# A minibinder for 2,3-bisphosphoglycerate-dependent phosphoglycerate mutase

The target was 2,3-bisphosphoglycerate-dependent phosphoglycerate mutase.

Target sequence: MSIKITYFVHGTTTDNEQHISSGWKDVELSELGVQQSIALKDQTKDQKFDVVFCSDLKRAHDSAKLAWEGIYEIIPDARLRECNYGKLNGASSDIVEPMQEEECIEKSFPEGESYEDVKARVADFLEFLKQDYDGKHIAIIAHKAPQLSLDVLLKGKAWEKALAEDWRKTKTWKPGWEYELK

Starting binder sequence: MESRIERYLEIIKEQQPDLSDDELDQFEQVLEVEFANNGLDDDDSDEAVRKVINRLFAIVYDND

Predicted starting complex, target first:
């Protein structure tokens, strides 16, 4: 059997609107981010998910609740968090983004994580899905680093390719991204 | 309503002709929210239009 995954990103935050990389800092959805999350309900009305997982960071959990509370079971999971930028949580994206891609694929941020660290906890989450959700269709709302980890783990991309093909760089946004596990 | 939204979407399509229908729907959603929440005046100057479009692109693609 396989698991079908439809991946979504959280609604826009007040930090996103200021070009700040939140990481593990909790931040509010902006007014636009709230409306984006509410709109997801109608955008996915023809989908039939078995369960929703989300990052336990506030921006992702709030997005999932705004979209699907009362429709699907929503299970927050810390393995789906954005990368922990350590001392740089909440710093300018002009500092965080180049450091992450140029220095922190394998080497962690000071007091934080690397992309490899995020991939490891996402791989652990995927093993959990294989044990309990085989044959199911899962929705996920989470962040940049976990999505890139899925590109590496499930689509066979090297990190350099995943980073180069990130929809944020290529400007190829989709309402959801499809993955197949196992 | 022939809206300023349709005008903005046409300008966006001219600037980025390879956008998918799903991307255009996302930009339309963002425009609807921006107009509803910000109470945008009828300023149709090229500068005002460009600023709105730049913000839309930032909002859609600057997400972590």
């Amino acid at each position: 059997m396989s698991i079908k995954i439809t991946y979504f990103v959280h609604g826009t935050t007040t930090d996103n609107e200021q070009h700040i990389s939140s990481g593990w800092k909790d931040v509010e959805l902006s007014e636009l981010g709230v409306q984006q999350s509410i709109a997801l309900k109608d955008q996915t009305k023809d989908q039939k998910f078995d369960v929703v997982f989300c990052s336990d960071l506030k921006r992702a959990h709030d997005s999932a609740k705004l979209a699907w509370e009362g429709i699907y079971e929503i299970i927050p999971d810390a393995r789906l968090r954005e990368c922990n930028y350590g001392k740089l949580n909440g710093a300018s994206s002009d500092i965080v983004e180049p450091m992450q891609e140029e220095e922190c694929i394998e080497k962690s941020f000071p007091e934080g994580e690397s992309y490899e660290d995020v991939k490891a906890r996402v791989a652990d989450f995927l093993e959990f899905l294989k044990q309990d959700y085989d044959g199911k269709h899962i929705a996920i709302i989470a962040h940049k680093a976990p999505q890139l980890s899925l590109d590496v783990l499930l689509k066979g991309k090297a990190w350099e390719k995943a980073l180069a093909e990130d929809w944020r760089k290529t400007k190829t946004w989709k309402p959801g991204w499809e993955y197949e596990l196992k | 309503m022939e809206s300023r939204i349709e005008r903005y979407l046409e300008i966006i399509k001219e600037q980025q002709p390879d956008l998918s229908d799903d991307e255009l729907d996302q930009f339309e959603q963002v425009l609807e929210v921006e107009f509803a929440n910000n109470g945008l005046d009828d300023d149709d100057s090229d500068e005002a239009v460009r600023k709105v479009i730049n913000r839309l692109f930032a909002i859609v693609y600057d997400n972590d």

Every structure and binding outcome described here was predicted by computer, not measured.

## Helix 2 and its neighbours

Mutant 1 carried Q29→I, and the predicted effect was strongly positive. The starting binder could not be placed reliably on the target, whereas the mutant docked with I29, in helix 2, against target Q35. A hydrophobic side chain probably suited the methylene groups of that glutamine better than a flexible amide did. This mutant became the template, the design on which further substitutions were made and judged.

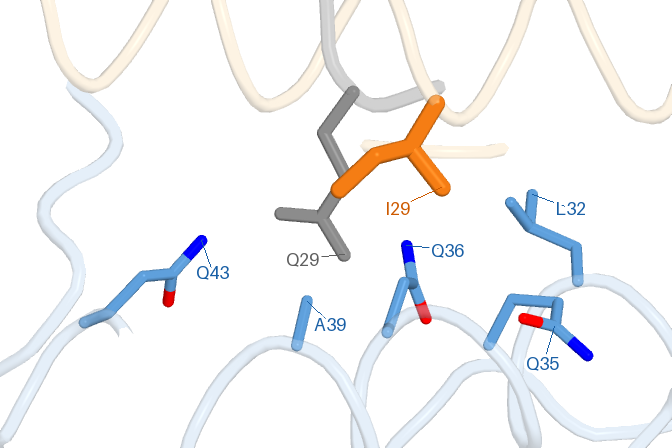
Binder Q29→I, with the old side chain in gray, the new one in orange, and target L32, Q35, Q36, A39 and Q43 in blue. The close-ups each come from a single predicted structure, whose polar contacts are dashed; the description keeps to bonds found in a majority of the models.

Mutant 2, Q26→H + V33→L + I59→F, had a strongly negative predicted effect. In the template, binder Q26 lay against target Q36 and W173, binder V33 against target E31, L32 and Q35, and binder I59 grazed target T12, E17 and L32. The mutant had no reliable pose. Bulkier side chains may have crowded the interface, but none could be blamed individually.

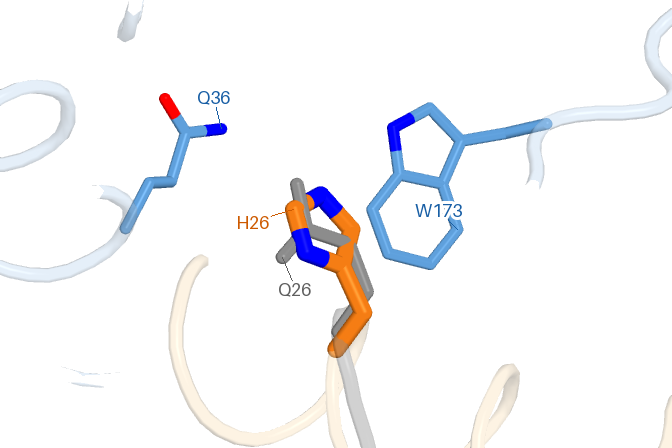
Binder Q26→H, overlaid on the template's pose, with target Q36 and W173.

For mutant 3, Q16→E + A36→K + I59→T, the predicted effect was positive. Binder A36 had lacked a stable partner, but the longer, positively charged lysine formed a salt bridge with target E31. In helix 3, the smaller, polar T59 settled against target E17, while the backbone of binder D64 gained hydrogen bonds to target R59 and H143. Binder loop position 16 stayed unengaged. Any of the new contacts could have helped, and all three substitutions entered the template.

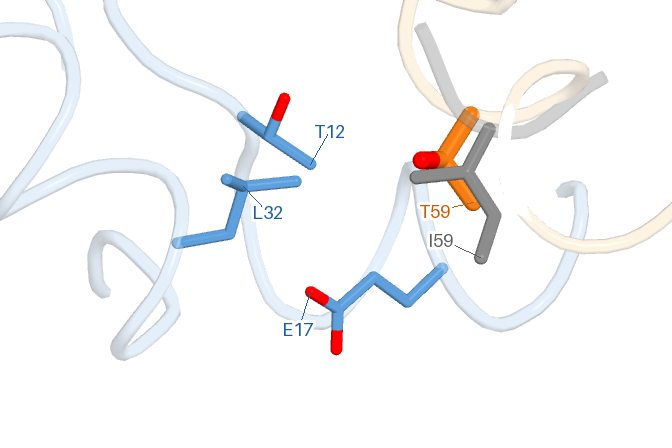
Binder I59→T with target T12, E17 and L32.

## The helices around target W173

The predicted effect of A48→E + V60→F + N63→I, mutant 4, was neutral, so the template was retained. In helix 3, position 48 had no lasting target contact, and F60 rested on target W173 as valine had. In the binder's tail, I63 gave up asparagine's hydrogen bond to the target H10 backbone but packed against target V9, H10 and T12, perhaps an even trade.

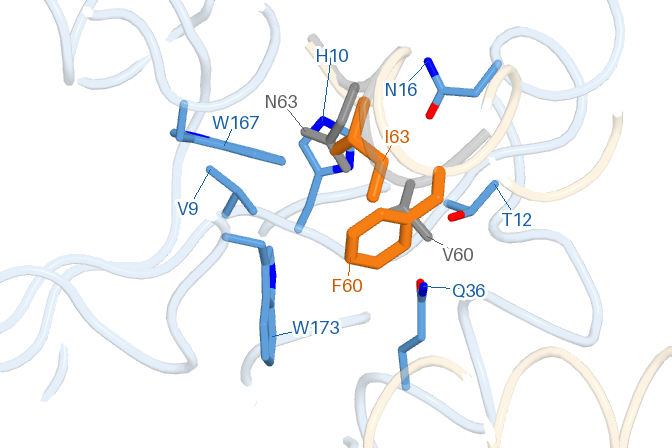
Binder N63→I + V60→F with target V9, H10, T12, W167 and W173.

Mutant 5 combined V30→A + R55→K + V60→F, with a positive predicted effect. Binder A30 still touched target L32, binder F60 still met target W173, and binder position 55 remained unengaged. Binder E23 gained a hydrogen bond to the target W173 backbone. Since F60 had brought no evident gain in mutant 4, shrinking position 30 may have helped the helices settle around it, although this was not tested separately. This mutant became the template.

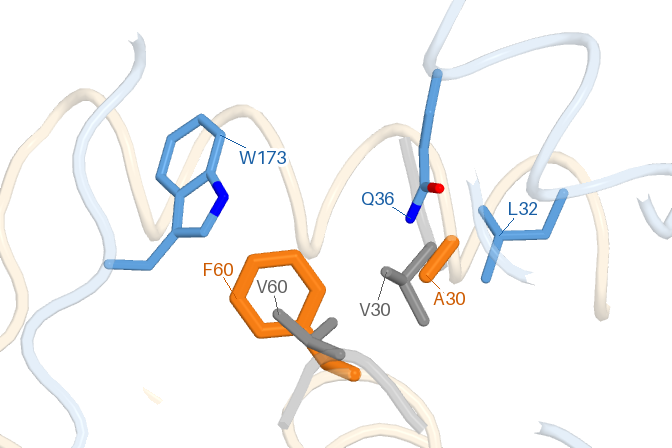
Binder V60→F + V30→A with target L32, Q36 and W173.

In mutant 6, D22→G + D62→G + N63→I, the predicted effect was neutral. Binder position 22 lost its packing against target P175. Binder G62 lost contact with target H19 but kept its backbone hydrogen bond to target N16, which needed no side chain. New contacts, including a backbone hydrogen bond between binder D64 and target K144, may have compensated. The template was unchanged.

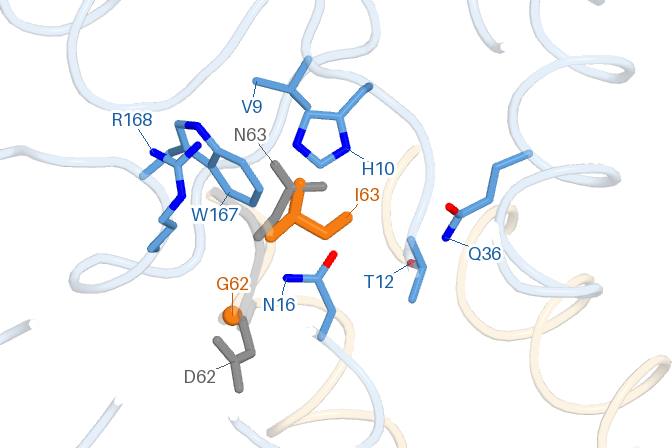
Binder N63→I + D62→G with target V9, H10, N16 and R168.

Mutant 7, D22→G + D25→E + D43→G, gave a negative predicted effect. Binder G22 again left target P175, binder E25 only brushed target Q43, and binder loop position 43 had no stable partner in either form. Because mutant 6 had tolerated G22, the contacts offered little explanation.

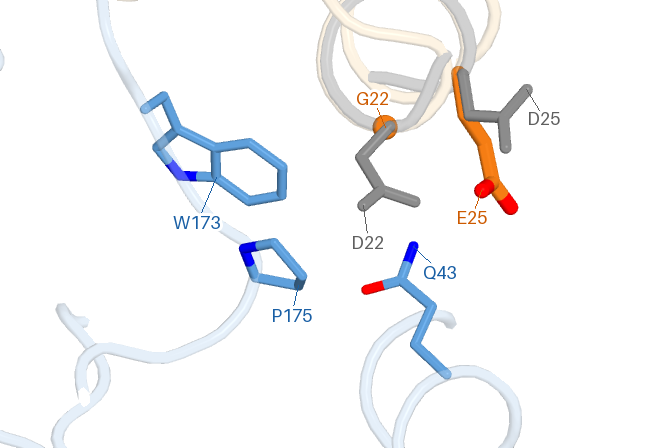
Binder D22→G + D25→E with target Q43, W173 and P175.

## The C-terminal tail and the middle of helix 2

With F57→K + Y61→F + N63→D, mutant 8, the predicted effect was strongly negative. Binder Y61 had lain against target W167, R168 and K171, but phenylalanine, lacking the hydroxyl, kept only the last. Binder position 57 lost its light touch on that same lysine. Binder D63 exchanged asparagine's contacts for a salt bridge with target K144, but sat near target E97 and D166. Lost packing and charge repulsion were both plausible causes.

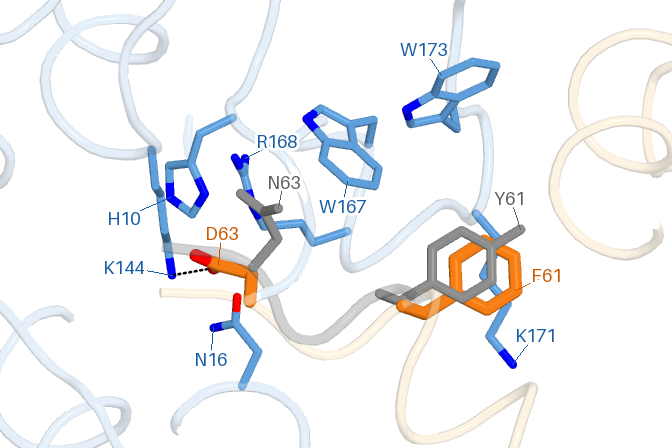
Binder N63→D + Y61→F with target H10, K144, W167, R168 and K171.

Mutant 9 isolated N63→I, whose predicted effect proved neutral. Isoleucine could not reproduce the side-chain hydrogen bond to the target H10 backbone, but it extended the packing from target V9 to H10 and T12 and kept the backbone bond to target R168. Nonpolar contact apparently made up for the lost polar one. The template kept N63.

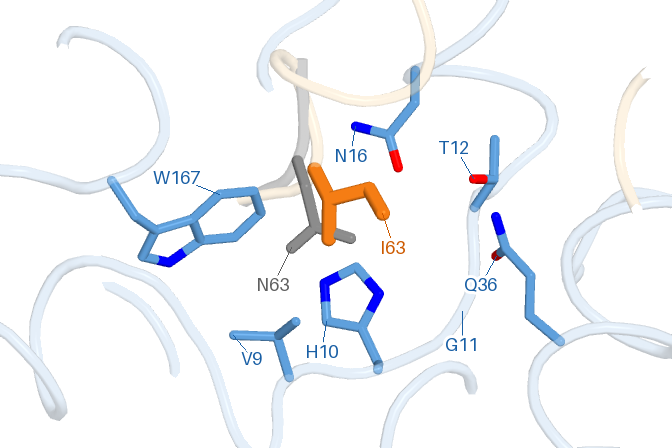
Binder N63→I with target V9, H10, G11 and T12.

The single substitution I29→V, mutant 10, had a negative predicted effect. Valine, one carbon smaller, still met target Q35, but binder T59 lost its packing against target E17, as did binder N63 against target V9. These distant losses suggested that bulk at position 29 helped set how the whole binder sat.

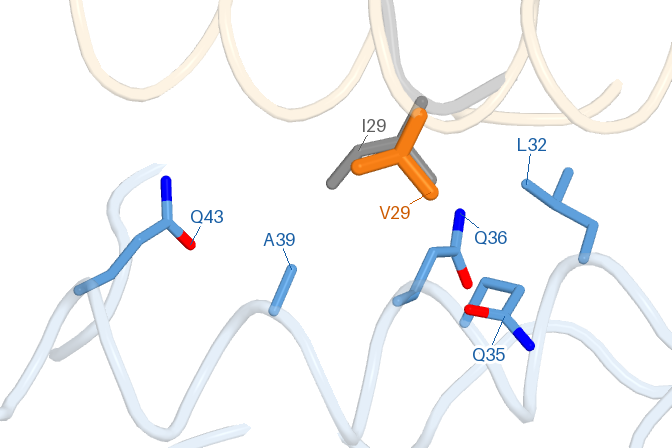
Binder I29→V with target L32, Q35, Q36, A39 and Q43.

Mutant 11, D22→A + E28→I + N63→I, was neutral in its predicted effect and was not carried forward. Binder A22 preserved the contact with target P175, which evidently required no charge. Binder position 28 stayed out of the interface, and I63 packed as it had in mutant 9.

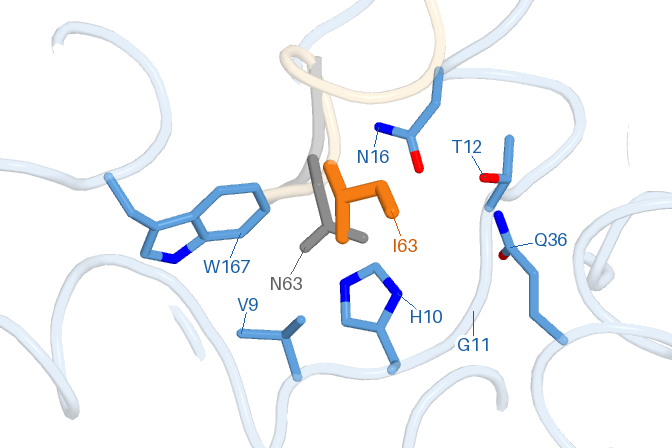
Binder N63→I in mutant 11, with target V9, H10, G11 and T12.

For D62→E, mutant 12, the predicted effect was also neutral. The longer side chain kept the hydrogen bond to target H19 and added packing against target N16, but its negative charge remained near target E97. The local chemistry changed little, and the template kept D62.

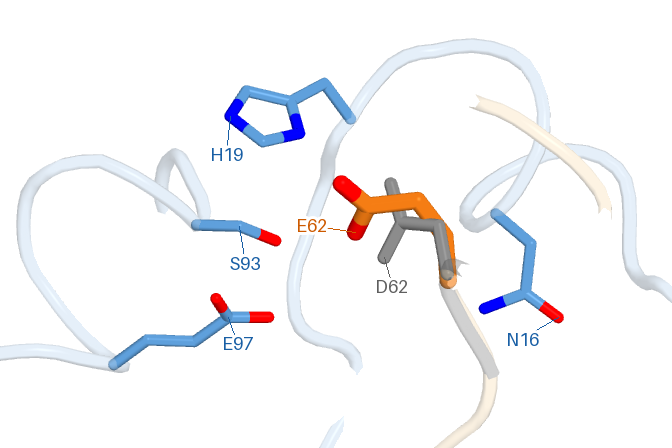
Binder D62→E with target N16, H19, S93 and E97.

Mutant 13 replaced the tail through D62→L + N63→L + D64→E, and the predicted effect was negative. The leucines lost hydrogen bonds to target N16, H19 and H10. Binder E64 gained a salt bridge with target R59 and hydrogen bonds to the side chains of target S22 and Y85, yet lost its bonds to target N16 and H143 and lay near target E97 as well as E82. The gains apparently did not cover the losses.

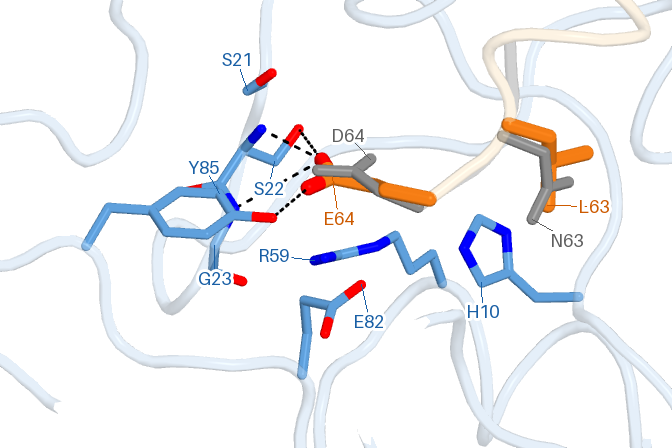
Binder D64→E + N63→L with target H10, S21, S22, R59, E82 and Y85.

N37→D + F60→L + N63→L, mutant 14, produced a negative predicted effect. Binder N37 had hydrogen-bonded to target E31, whereas aspartate, which shares glutamate's charge, made no lasting contact. Binder L60 left target W173 and only skimmed target L32, Q36 and W167, while binder L63 lost the hydrogen bond to target H10. Each change could have contributed.

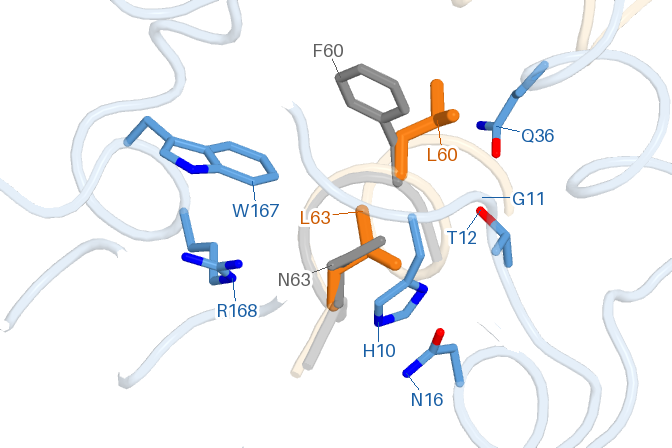
Binder N63→L + F60→L with target H10, Q36, W167 and R168.

Mutant 15 carried I29→L alone, with a neutral predicted effect. Leucine reached target L32 and Q36 as well as Q35, without evident benefit, so I29 stayed. Together with the glutamine and valine results, this suggested that the site favored a hydrophobic side chain larger than valine, with either branching pattern.

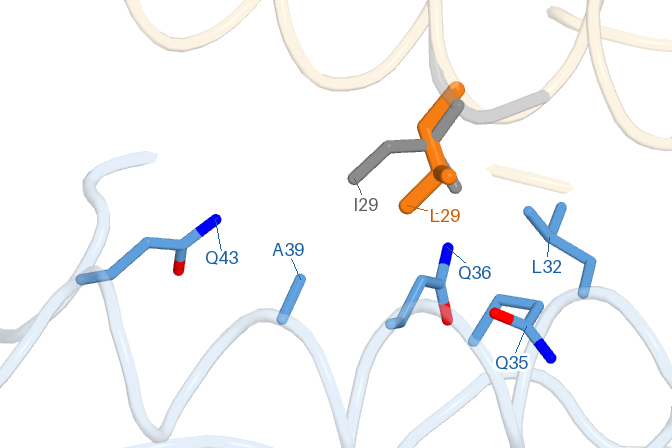
Binder I29→L with target L32, Q35, Q36, A39 and Q43.

## The aromatic end of helix 3

In mutant 16, E23→R + F57→Y + Y61→Q, the predicted effect was strongly negative. Binder R23 lost the hydrogen bond to the target W173 backbone, and binder F60 also came away from that tryptophan. Binder Q61 merely grazed target R168, giving up tyrosine's broad packing, while binder Y57 brushed target K171 as phenylalanine had. Loosening around the target's tryptophans was a likely cause.

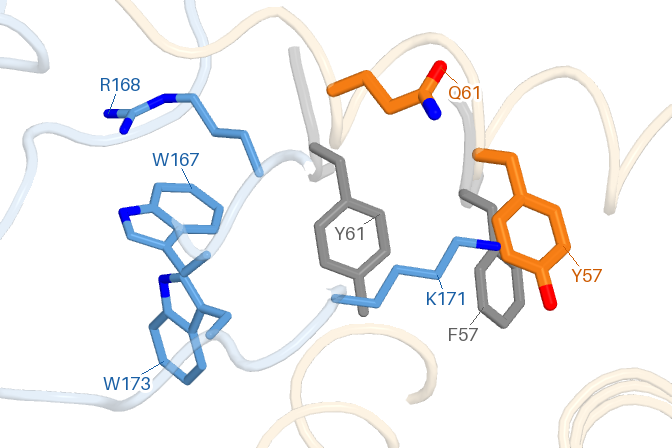
Binder Y61→Q + F57→Y with target W167, R168, K171 and W173.

Mutant 17, Q26→F + F57→E + N63→W, likewise had a strongly negative predicted effect. Binder F26 added contact with target Q36, binder E57 formed a salt bridge with target K171, and binder W63 spread across target V9, T12, Q36, W167 and W173. Binder D64 lost its backbone bonds to target R59 and H143, but so had some neutral mutants, leaving the result unexplained by contacts. Tryptophan may have crowded the site, or F57 may have supported the binder's own fold.

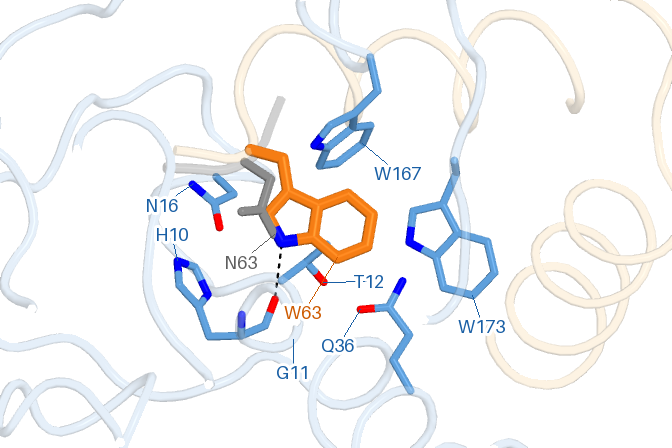
Binder N63→W with target H10, T12, Q36, W167 and W173.

## The interface as a whole

The best design was mutant 5, which had accumulated Q16→E + Q29→I + V30→A + A36→K + R55→K + I59→T + V60→F. Relative to the start, their combined predicted effect was strongly positive, and the interface was modelled with confidence.

Final binder sequence: MESRIERYLEIIKEQEPDLSDDELDQFEIALEVEFKNNGLDDDDSDEAVRKVINKLFATFYDND

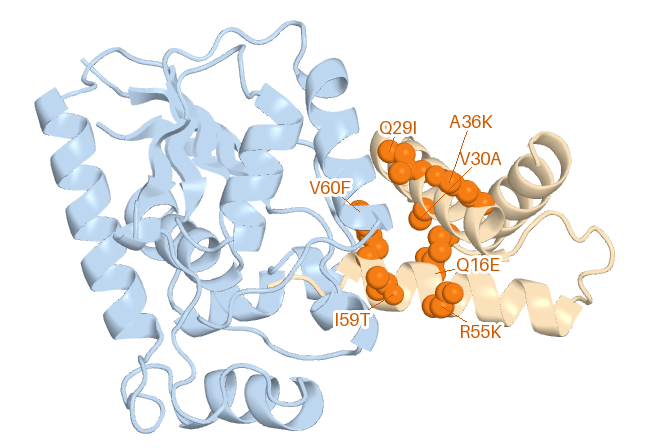
The final complex, with the target in pale blue, the binder in pale orange and side chains that differ from the start as orange spheres.

On binder helix 2, the predictions favored isoleucine or leucine at position 29, against target Q35, over valine or glutamine. This was the clearest lesson, because single substitutions established it. Combined substitutions gave more tentative support to compact side chains at binder positions 30 and 33 near target L32, to binder K36 and N37 as partners for target E31, and to binder E23 beside target W173.

On helix 3, the predictions favored threonine at position 59 against target E17, phenylalanine at 60 against target W173, and tyrosine at 61 across target W167, R168 and K171. The binder's tail accepted aspartate or glutamate at 62 and asparagine or isoleucine at 63, with D64 hydrogen-bonding in a polar pocket.

The predictions disfavored every mutant that replaced binder F57 or Y61, placed aspartate, leucine or tryptophan at 63, or enlarged positions 26, 33 and 59 together, although none of these substitutions was tested alone. Extra packing or a new salt bridge was not in itself enough to improve predicted binding.